Biochemist: How does a small helical binder grip a site where greasy strand side chains lie among polar loops and exposed backbone? The target is a DUF3224 domain-containing protein from Pseudomonadota.

Target sequence: MSDHHAHGTFDVSITPAGAPDEGEGSVLGSMALAKVFHGEWEGTSKGTMLTASSSGTTGSAAYVAVERFTGTLGGRIGSFALVHRGVMSSAGRELTIGIVPDSGTGQLQGIAGRLSIDIAKDGTHHYDLDYSLP

Starting 93-residue minibinder: DEEEKKLREKLYKILDKIEKKVKKELLKKYPDTDKANQALAEFLFALKNAFKALAKATKNPKKKRVFKQVAYKLFYDYIMVLVALPDDESHQN

Computed backbone of the complex, before any changes:
């Protein structure tokens, strides 16, 4: 099971990949993501986010994203990919972020795990990564 | 092109300041972060729609493009507020 944990902060920037696709009742969007990680997980990631949201109901949306991290985790140098799935509504949200199987390289080969993110009151993005190595 | 860039950058600056101020006031007003973020999402959603309407009403093609781009930025700001919410009840317990 996961016996390693990394906590820290990250910066995120987005660049729209094009105009949102507005259809009847919903809006589709896409953006490029870039992150810089600080703390026990240091490095950068690049990725793509795709979204769908309700045109009429605030807060109702879903997204998927993939990204590749490159850098150092817990003193180990390498890379790995992450996959996101989120569904949000006024009733709550379900968010899953996991390490893509067999995407680890270098000293991170064999890594598996899950990521949690939140935003603190001061606007800082925080991560908690629970991971395992072989 | 230079005129568009200047207007866009000015609007982004103003909007970033407004978003930060509104977020701070909402965090003071609401007892938990989830309610403050829900209110922020509602604000961004409404503001996005206001800029969409402004773009529709604007005849000048350069200004129209800028207002559309601002609406797109606000839409993505809105999405980022939604996806940054933690597993709803878990971090408050």
């Amino acid at each position: 099971m996961s016996d390693h944990h990394a906590h820290g902060t990250f910066d995120v920037s987005i660049t729209p990949a094009g105009a949102p696709d507005e259809g009847e009742g919903s809006v589709l969007g896409s953006m490029a993501l870039a992150k810089v990680f600080h703390g026990e997980w240091e490095g950068t990631s690049k990725g793509t986010m795709l979204t769908a949201s309700s045109s009429g109901t605030t807060g109702s949306a879903a997204y998927v994203a993939v990204e590749r991290f490159t850098g150092t985790l817990g003193g180990r140098i390498g890379s790995f990919a992450l996959v996101h799935r989120g569904v949000m509504s006024s009733a709550g949200r379900e968010l899953t972020i996991g390490i893509v199987p067999d995407s680890g390289t270098g000293q991170l080969q064999g890594i598996a795990g899950r990521l949690s993110i939140d935003i603190a009151k001061d606007g800082t993005h925080h991560y908690d990564l629970d991971y395992s190595l072989p | 092109d230079e005129e568009e860039k200047k207007l866009r950058e000015k609007l982004y600056k103003i909007l970033d300041k407004i978003e930060k101020k509104v977020k701070k006031e909402l965090l003071k007003k609401y007892p938990d972060t989830d309610k403050a973020n829900q209110a922020l999402a509602e604000f961004l959603f409404a503001l996005k729609n206001a800029f969409k309407a402004l773009a529709k009403a604007t005849k000048n093609p350069k200004k129209k493009r800028v207002f559309k781009q601002v609406a797109y930025k606000l839409f993505y700001d809105y999405i980022m507020v939604l996806v940054a919410l933690p597993d709803d009840e878990s971090h408050q317990n």

Structural biologist: Every structure and binding change here is computed from predicted interfaces, not measured. Each round is compared with the parent sequence, the best design so far.

Biochemist: Take L to Y at position 85, in helix 3, where leucine touches target R93 and makes a backbone hydrogen bond to it. Gain, loss or no change?

Structural biologist: No predicted change. Tyrosine trades R93 for target I119, apparently an even exchange.

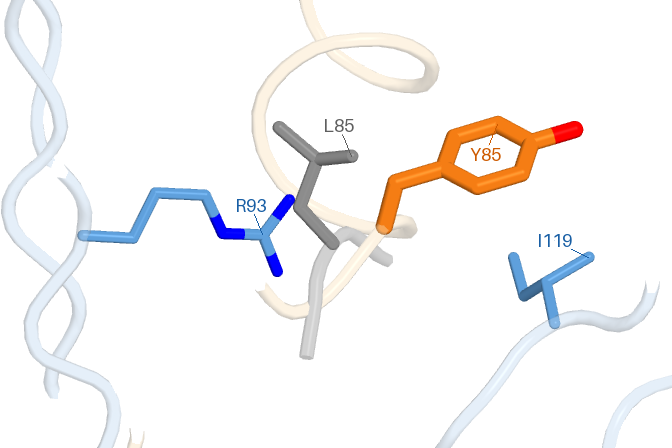
L to Y at position 85, with the old side chain gray, the new one orange, and target R93 and I119 blue. Here and below, any dashes link polar atoms that lie close in one sampled model; the text counts only contacts that most of the models share.

Biochemist: In helix 2, E42 rests against target T58. Is E to D at position 42 tolerated?

Structural biologist: Yes, with predicted affinity unchanged. The shorter aspartate only grazes T58, suggesting this contact matters little.

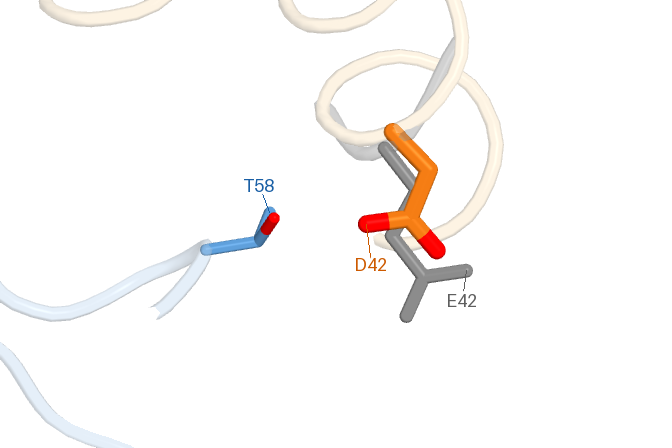
E to D at position 42, beside target T58.

Biochemist: Now D to F at position 34, F to W at 75 and L to M at 85. D34 has no stable partner, F75 touches target P20 and V27, and L85 meets target R93. Variant and parent bind about equally: true or false?

Structural biologist: False; the variant is predicted to bind better and becomes the parent sequence. W75 adds target G29 and a hydrogen bond to target S53, F34 reaches target G92, and M85 keeps the backbone bond. Any of the three might help.

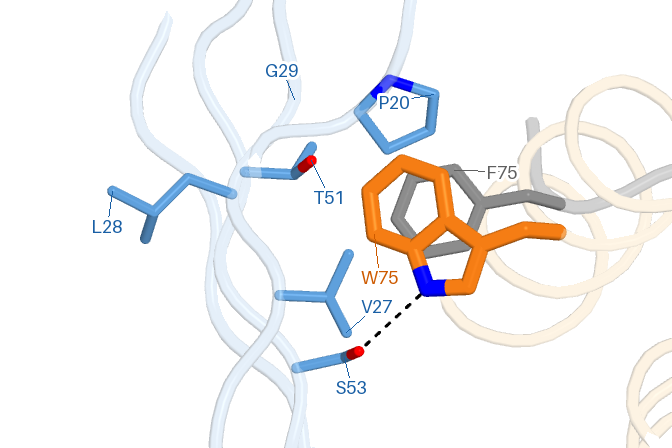
F to W at position 75, with target P20, V27, G29 and S53.

Biochemist: Loop residue P31 grazes target K121, Y72 covers target A19 and P20, and W75 sits as described. How would P to G at position 31, Y to D at 72 and W to H at 75 change the interaction?

Structural biologist: They are predicted to strengthen it, and all carry forward. The G31 backbone bonds to K121, while D72 keeps only P20 and H75 keeps target P20 and V27. Large rings seem unnecessary at 72 and 75.

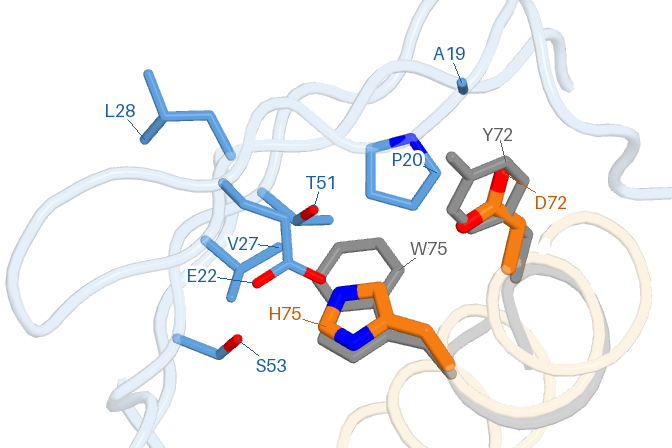
W to H at position 75 and Y to D at 72, with target A19, P20 and V27.

Biochemist: The M85 backbone bonds to target R93. Does M to L at position 85 give tighter binding?

Structural biologist: No, modelled binding is just as tight. Leucine keeps that bond, which needs no particular side-chain atom.

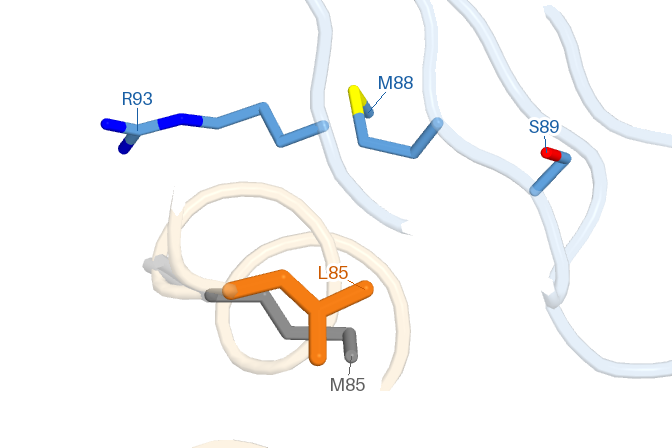
M to L at position 85, near target M88 and R93.

Biochemist: T33, in helix 2, brushes target K121. Would T to V at position 33 mature affinity?

Structural biologist: No, predicted affinity stays flat. Valine settles against K121, but binder F34 and Q38 lose their contacts, perhaps offsetting that.

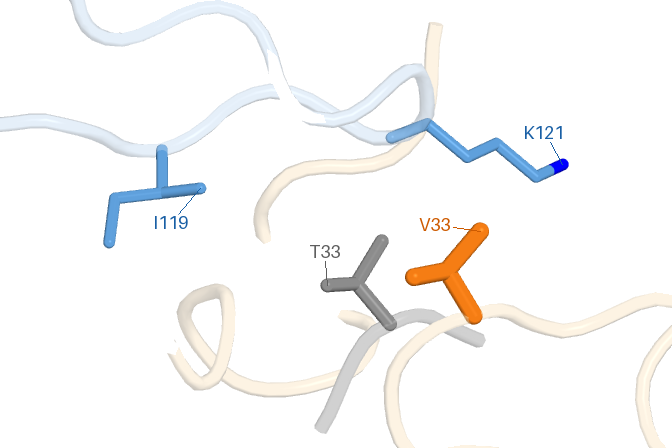
T to V at position 33, near target I119 and K121.

Biochemist: M80, in helix 3, lies against target I14 and M31. Gain, loss or no change from M to K at position 80?

Structural biologist: A predicted gain, so lysine stays. Its hydrocarbon stem can serve the same two partners. Binder D87 gains a backbone bond with target I119 while other contacts disappear, leaving the cause unclear.

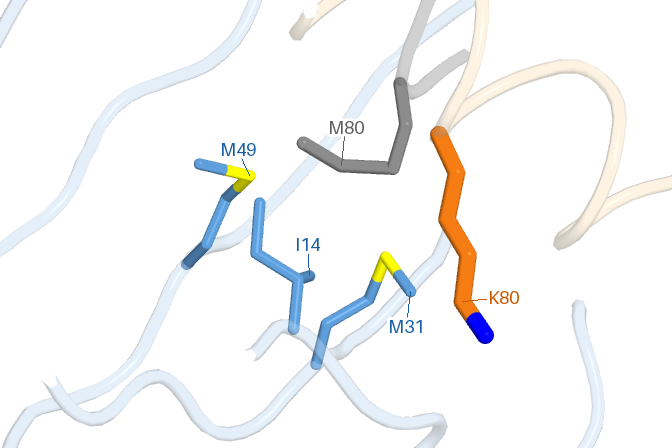
M to K at position 80, with target I14, M31 and M49.

Biochemist: E42 touches target T58, Y78 bonds to the target G59 backbone, and K80 meets target I14 and M31. Are E to N at position 42, Y to N at 78 and K to H at 80 tolerated?

Structural biologist: No, predicted affinity falls sharply. The binder shifts, and although N42 bonds to T58, N78 has no lasting contact and H80 loses M31. Losing the G59 bond may contribute.

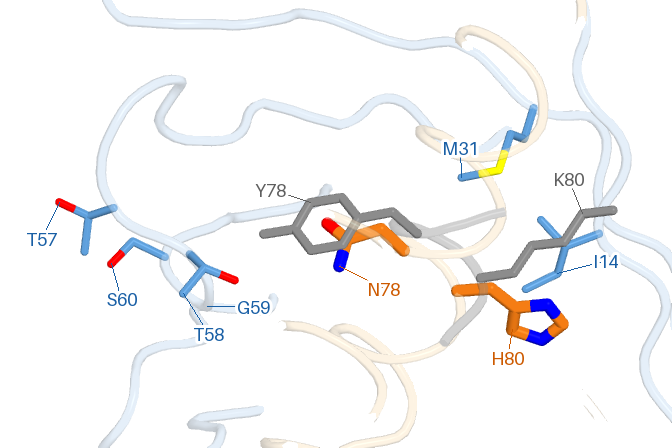
Y to N at position 78 and K to H at 80, with target I14, M31 and G59.

Biochemist: Consider D to L at position 72, M to Y at 85 and D to Y at 87. D72 touches target P20, M85 bonds to target R93, and D87 has a salt bridge to R93 and a backbone bond with target I119. Binding stays about equal: true or false?

Structural biologist: False; computed binding is far worse. L72 keeps P20, Y85 meets target I119 and G123, and Y87 lies on target S89, S90 and G92. The lost polar links are plausible culprits.

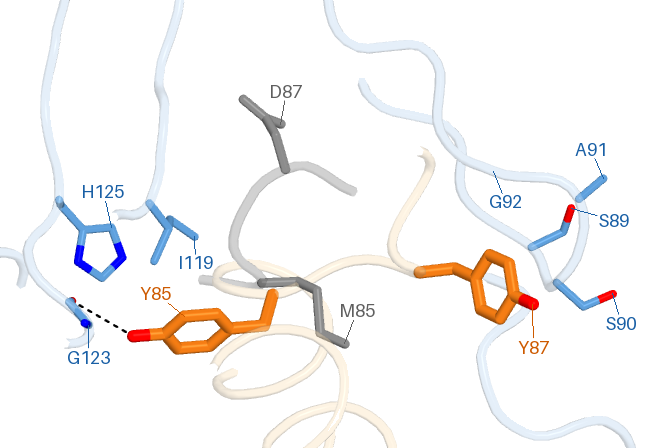
D to Y at position 87 and M to Y at 85, with the old binder overlaid on the new pose, near target S90, G92 and I119.

Biochemist: T33 bonds to target K121 and E42 touches target T58. Y76 covers target P16, P20, G29 and M31, bonding to the target backbone at G18 and S30. How would T to E at position 33, E to T at 42 and Y to I at 76 change the interaction?

Structural biologist: They would be expected to weaken it. E33 touches K121 without bonding, T42 grazes T58, and I76 keeps most of the packing but neither bond. The missing hydroxyl may matter, though it isn't isolated.

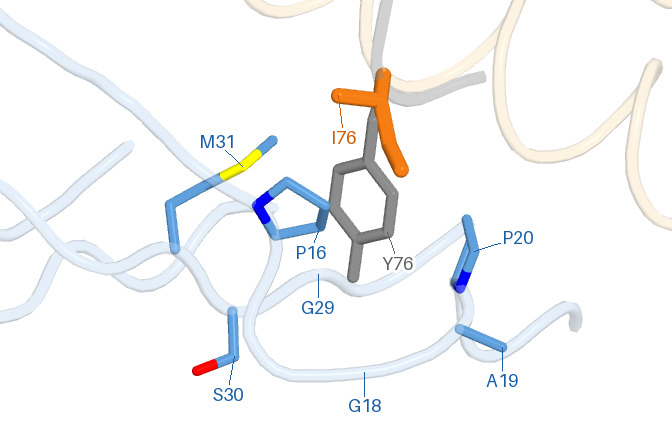
Y to I at position 76, with target P16, G18, P20 and S30.

Biochemist: E42 and Y78 meet target T58 and G59, while I79 skims target M31, T51 and S53. With E to H at position 42, Y to G at 78 and I to L at 79, is binding tighter?

Structural biologist: No, it is predicted to be much weaker. H42 bonds to T58 and L79 meets T51, but G78 loses contact. Glycine may also destabilize the helix.

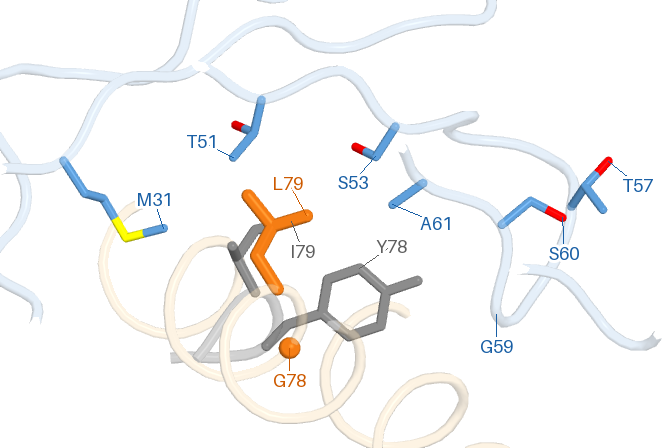
I to L at position 79 and Y to G at 78, with target T51 and G59.

Biochemist: L82, in helix 3, rests on target G59. Would L to F at position 82 mature affinity?

Structural biologist: No, it erodes predicted affinity. The ring adds target M88, but the binder shifts, losing contacts between F45 and target T58 and between D87 and target I119. That rearrangement may be the cost.

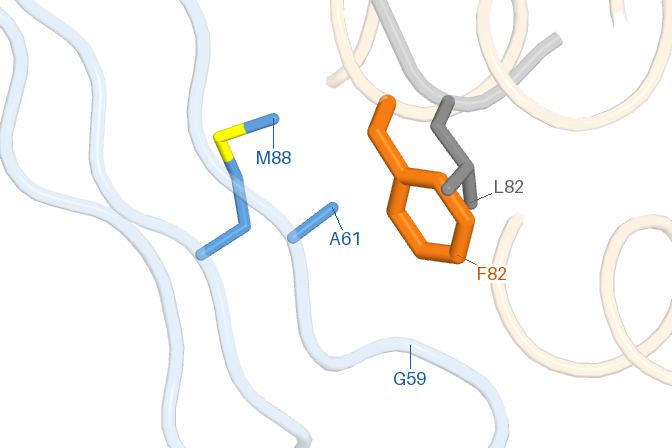
L to F at position 82, with target G59, A61 and M88.

Biochemist: P86, late in helix 3, touches target K121. Gain, loss or no change from P to I at position 86?

Structural biologist: A computed gain, giving a new parent sequence. The binder repositions, and isoleucine nestles among target Y63, G86, M88 and L95. Covering that hydrophobic patch probably outweighs the loss of binder D87's salt bridge.

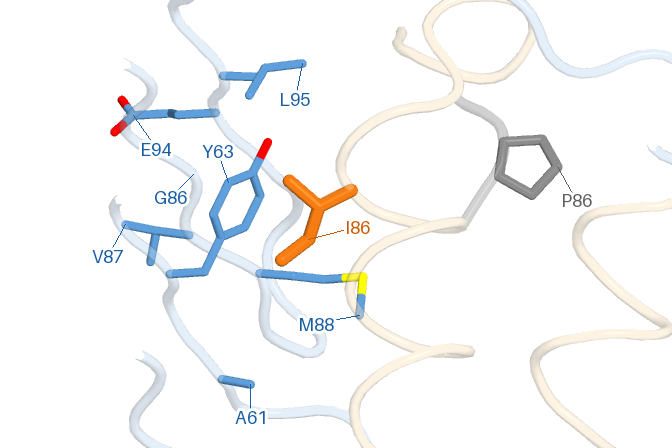
P to I at position 86, with the old binder overlaid on the new pose, near target Y63, M88 and L95.

Biochemist: I86 occupies that patch, I79 touches target T51, and K80 meets target I14 and M31. Are I to M at position 79, K to R at 80 and I to M at 86 tolerated?

Structural biologist: Yes, with modelled affinity unchanged. M79 adds target S53, R80 keeps I14 but not M31, and M86 covers much the same patch. Similar chemistry seems to suffice.

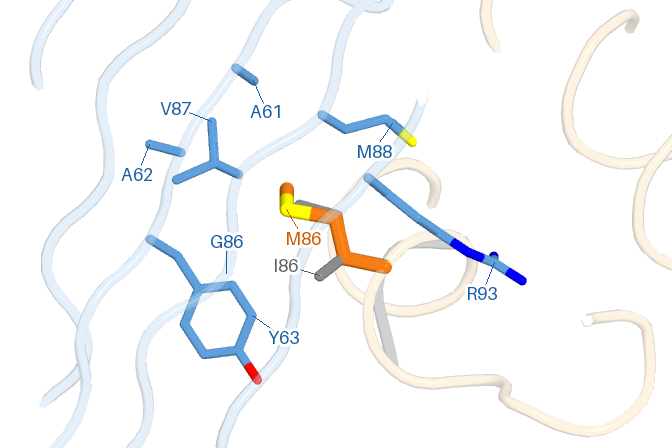
I to M at position 86, with target A61, Y63 and M88.

Biochemist: L82 now touches target G59 and M88. L to Y at position 82 leaves binding about equal: true or false?

Structural biologist: True, as predicted. Y82 adds target A61 and bonds to the G59 backbone as binder Y78 lets go. That bond might explain why tyrosine fares better than phenylalanine, although the parent sequence differs too.

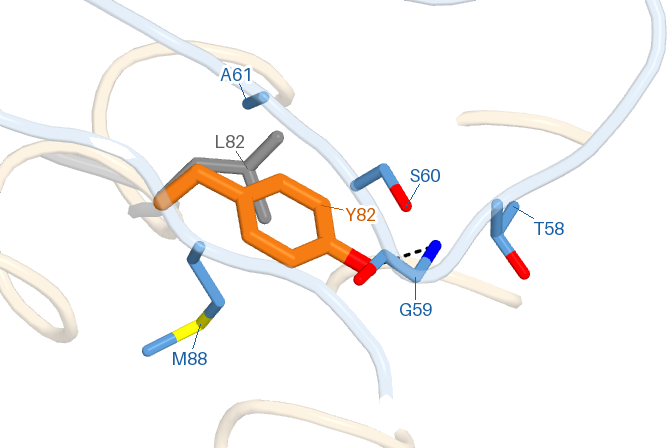
L to Y at position 82, with target G59, A61 and M88.

Biochemist: Y76 and Y78 both bond to target backbone, and loop residue E89 meets target L95, S116 and I117. How would Y to L at position 76, Y to F at 78 and E to K at 89 change the interaction?

Structural biologist: They are predicted to weaken it. L76 retains target P16 and M31, and F78 retains target T58, but their hydrogen bonds vanish. K89 moves to target D118. The hydroxyls are again suspects, though K89 could contribute.

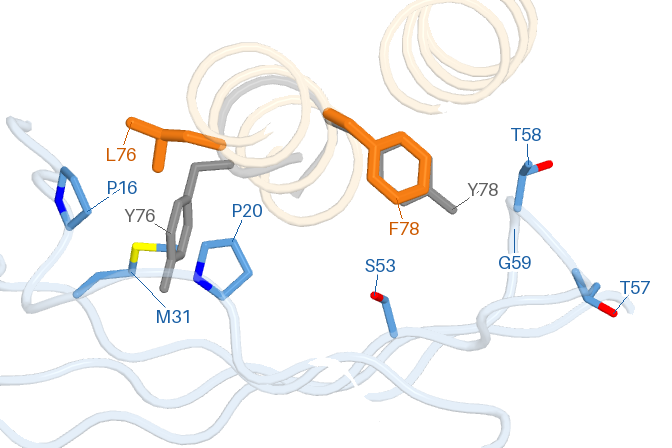
Y to L at position 76 and Y to F at 78, with target P16, M31, T58 and G59.

Biochemist: F45 covers target S55, G56 and T58. D88 bonds to target R93 and I119 near target D118, and Q92 grazes R93. Do F to R at position 45, D to N at 88 and Q to N at 92 tighten binding?

Structural biologist: No, computed binding is just as tight. R45 hydrogen-bonds to the same loop, perhaps substituting for ring packing. N88 keeps both bonds, and N92 has no stable partner.

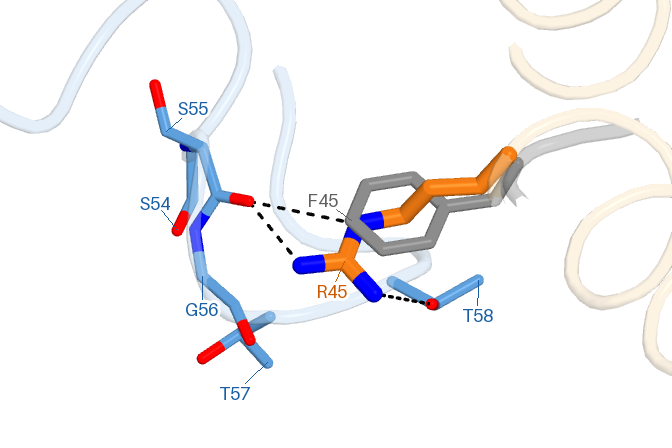
F to R at position 45, with target S55, G56 and T58.

Biochemist: Given that glancing contact with target R93, would Q to D at position 92 mature affinity?

Structural biologist: No, expected affinity stays flat. Aspartate finds no lasting partner, possibly because the tail is mobile.

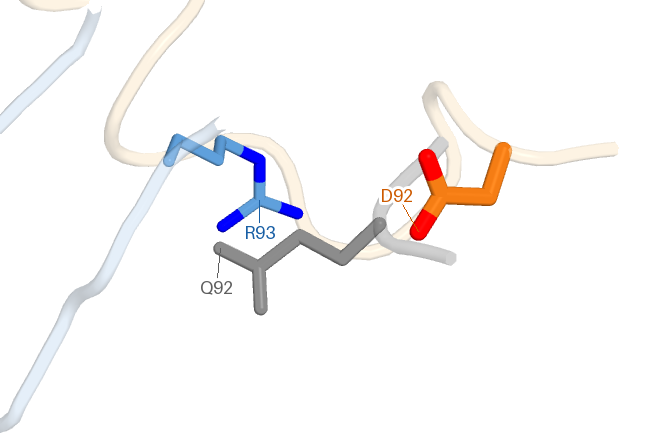
Q to D at position 92, with the old binder overlaid on the new pose, near target R93.

Biochemist: D88 bonds to target R93 and I119 but sits near another negative charge, target D118. Gain, loss or no change from D to N at position 88 alone?

Structural biologist: No predicted change. Asparagine removes the repulsion and keeps I119 but loses the R93 bond, which may cancel any benefit.

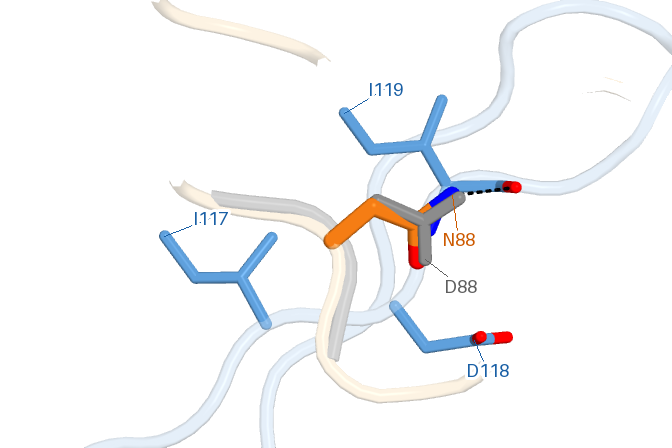
D to N at position 88, with target I117, D118 and I119.

Biochemist: Which design ranks best overall?

Structural biologist: The parent sequence that gained I86, predicted to bind far better than the start. It also carries G31, F34, D72, H75, K80 and M85.

Its sequence: DEEEKKLREKLYKILDKIEKKVKKELLKKYGDTFKANQALAEFLFALKNAFKALAKATKNPKKKRVFKQVADKLHYDYIKVLVAMIDDESHQN

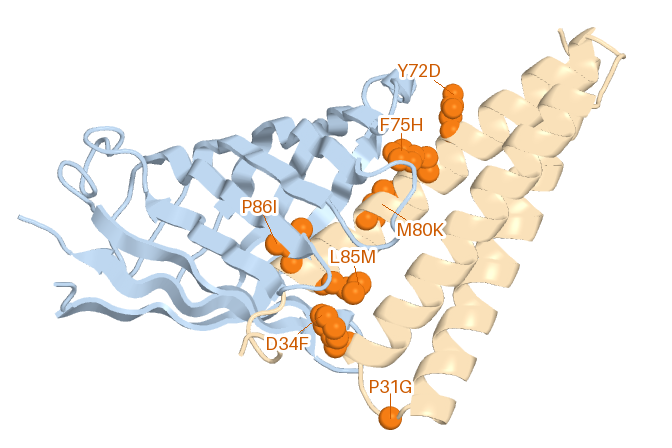
The final complex, with the target pale blue, the binder pale orange, and side chains that differ from the start as orange spheres.

Biochemist: So what does this target want from a binder?

Structural biologist: The predictions favor an interface carried by helix 3, pairing hydrophobic packing with hydrogen bonds to target backbone. Isoleucine or methionine at 86 covers the patch around target Y63 and M88, with binder I79 and V83 packing nearby. Lysine at 80 is preferred to methionine beside target I14. Tyrosines at 76 and 78 reach the target backbone at G18, S30 and G59, while positions 45, 88 and 92 appear more forgiving.

They disfavor proline at 86 and, in the setting tried, phenylalanine at 82. They also argue against replacing either tyrosine or putting tyrosines at both 85 and 87, though that evidence comes only from combined edits.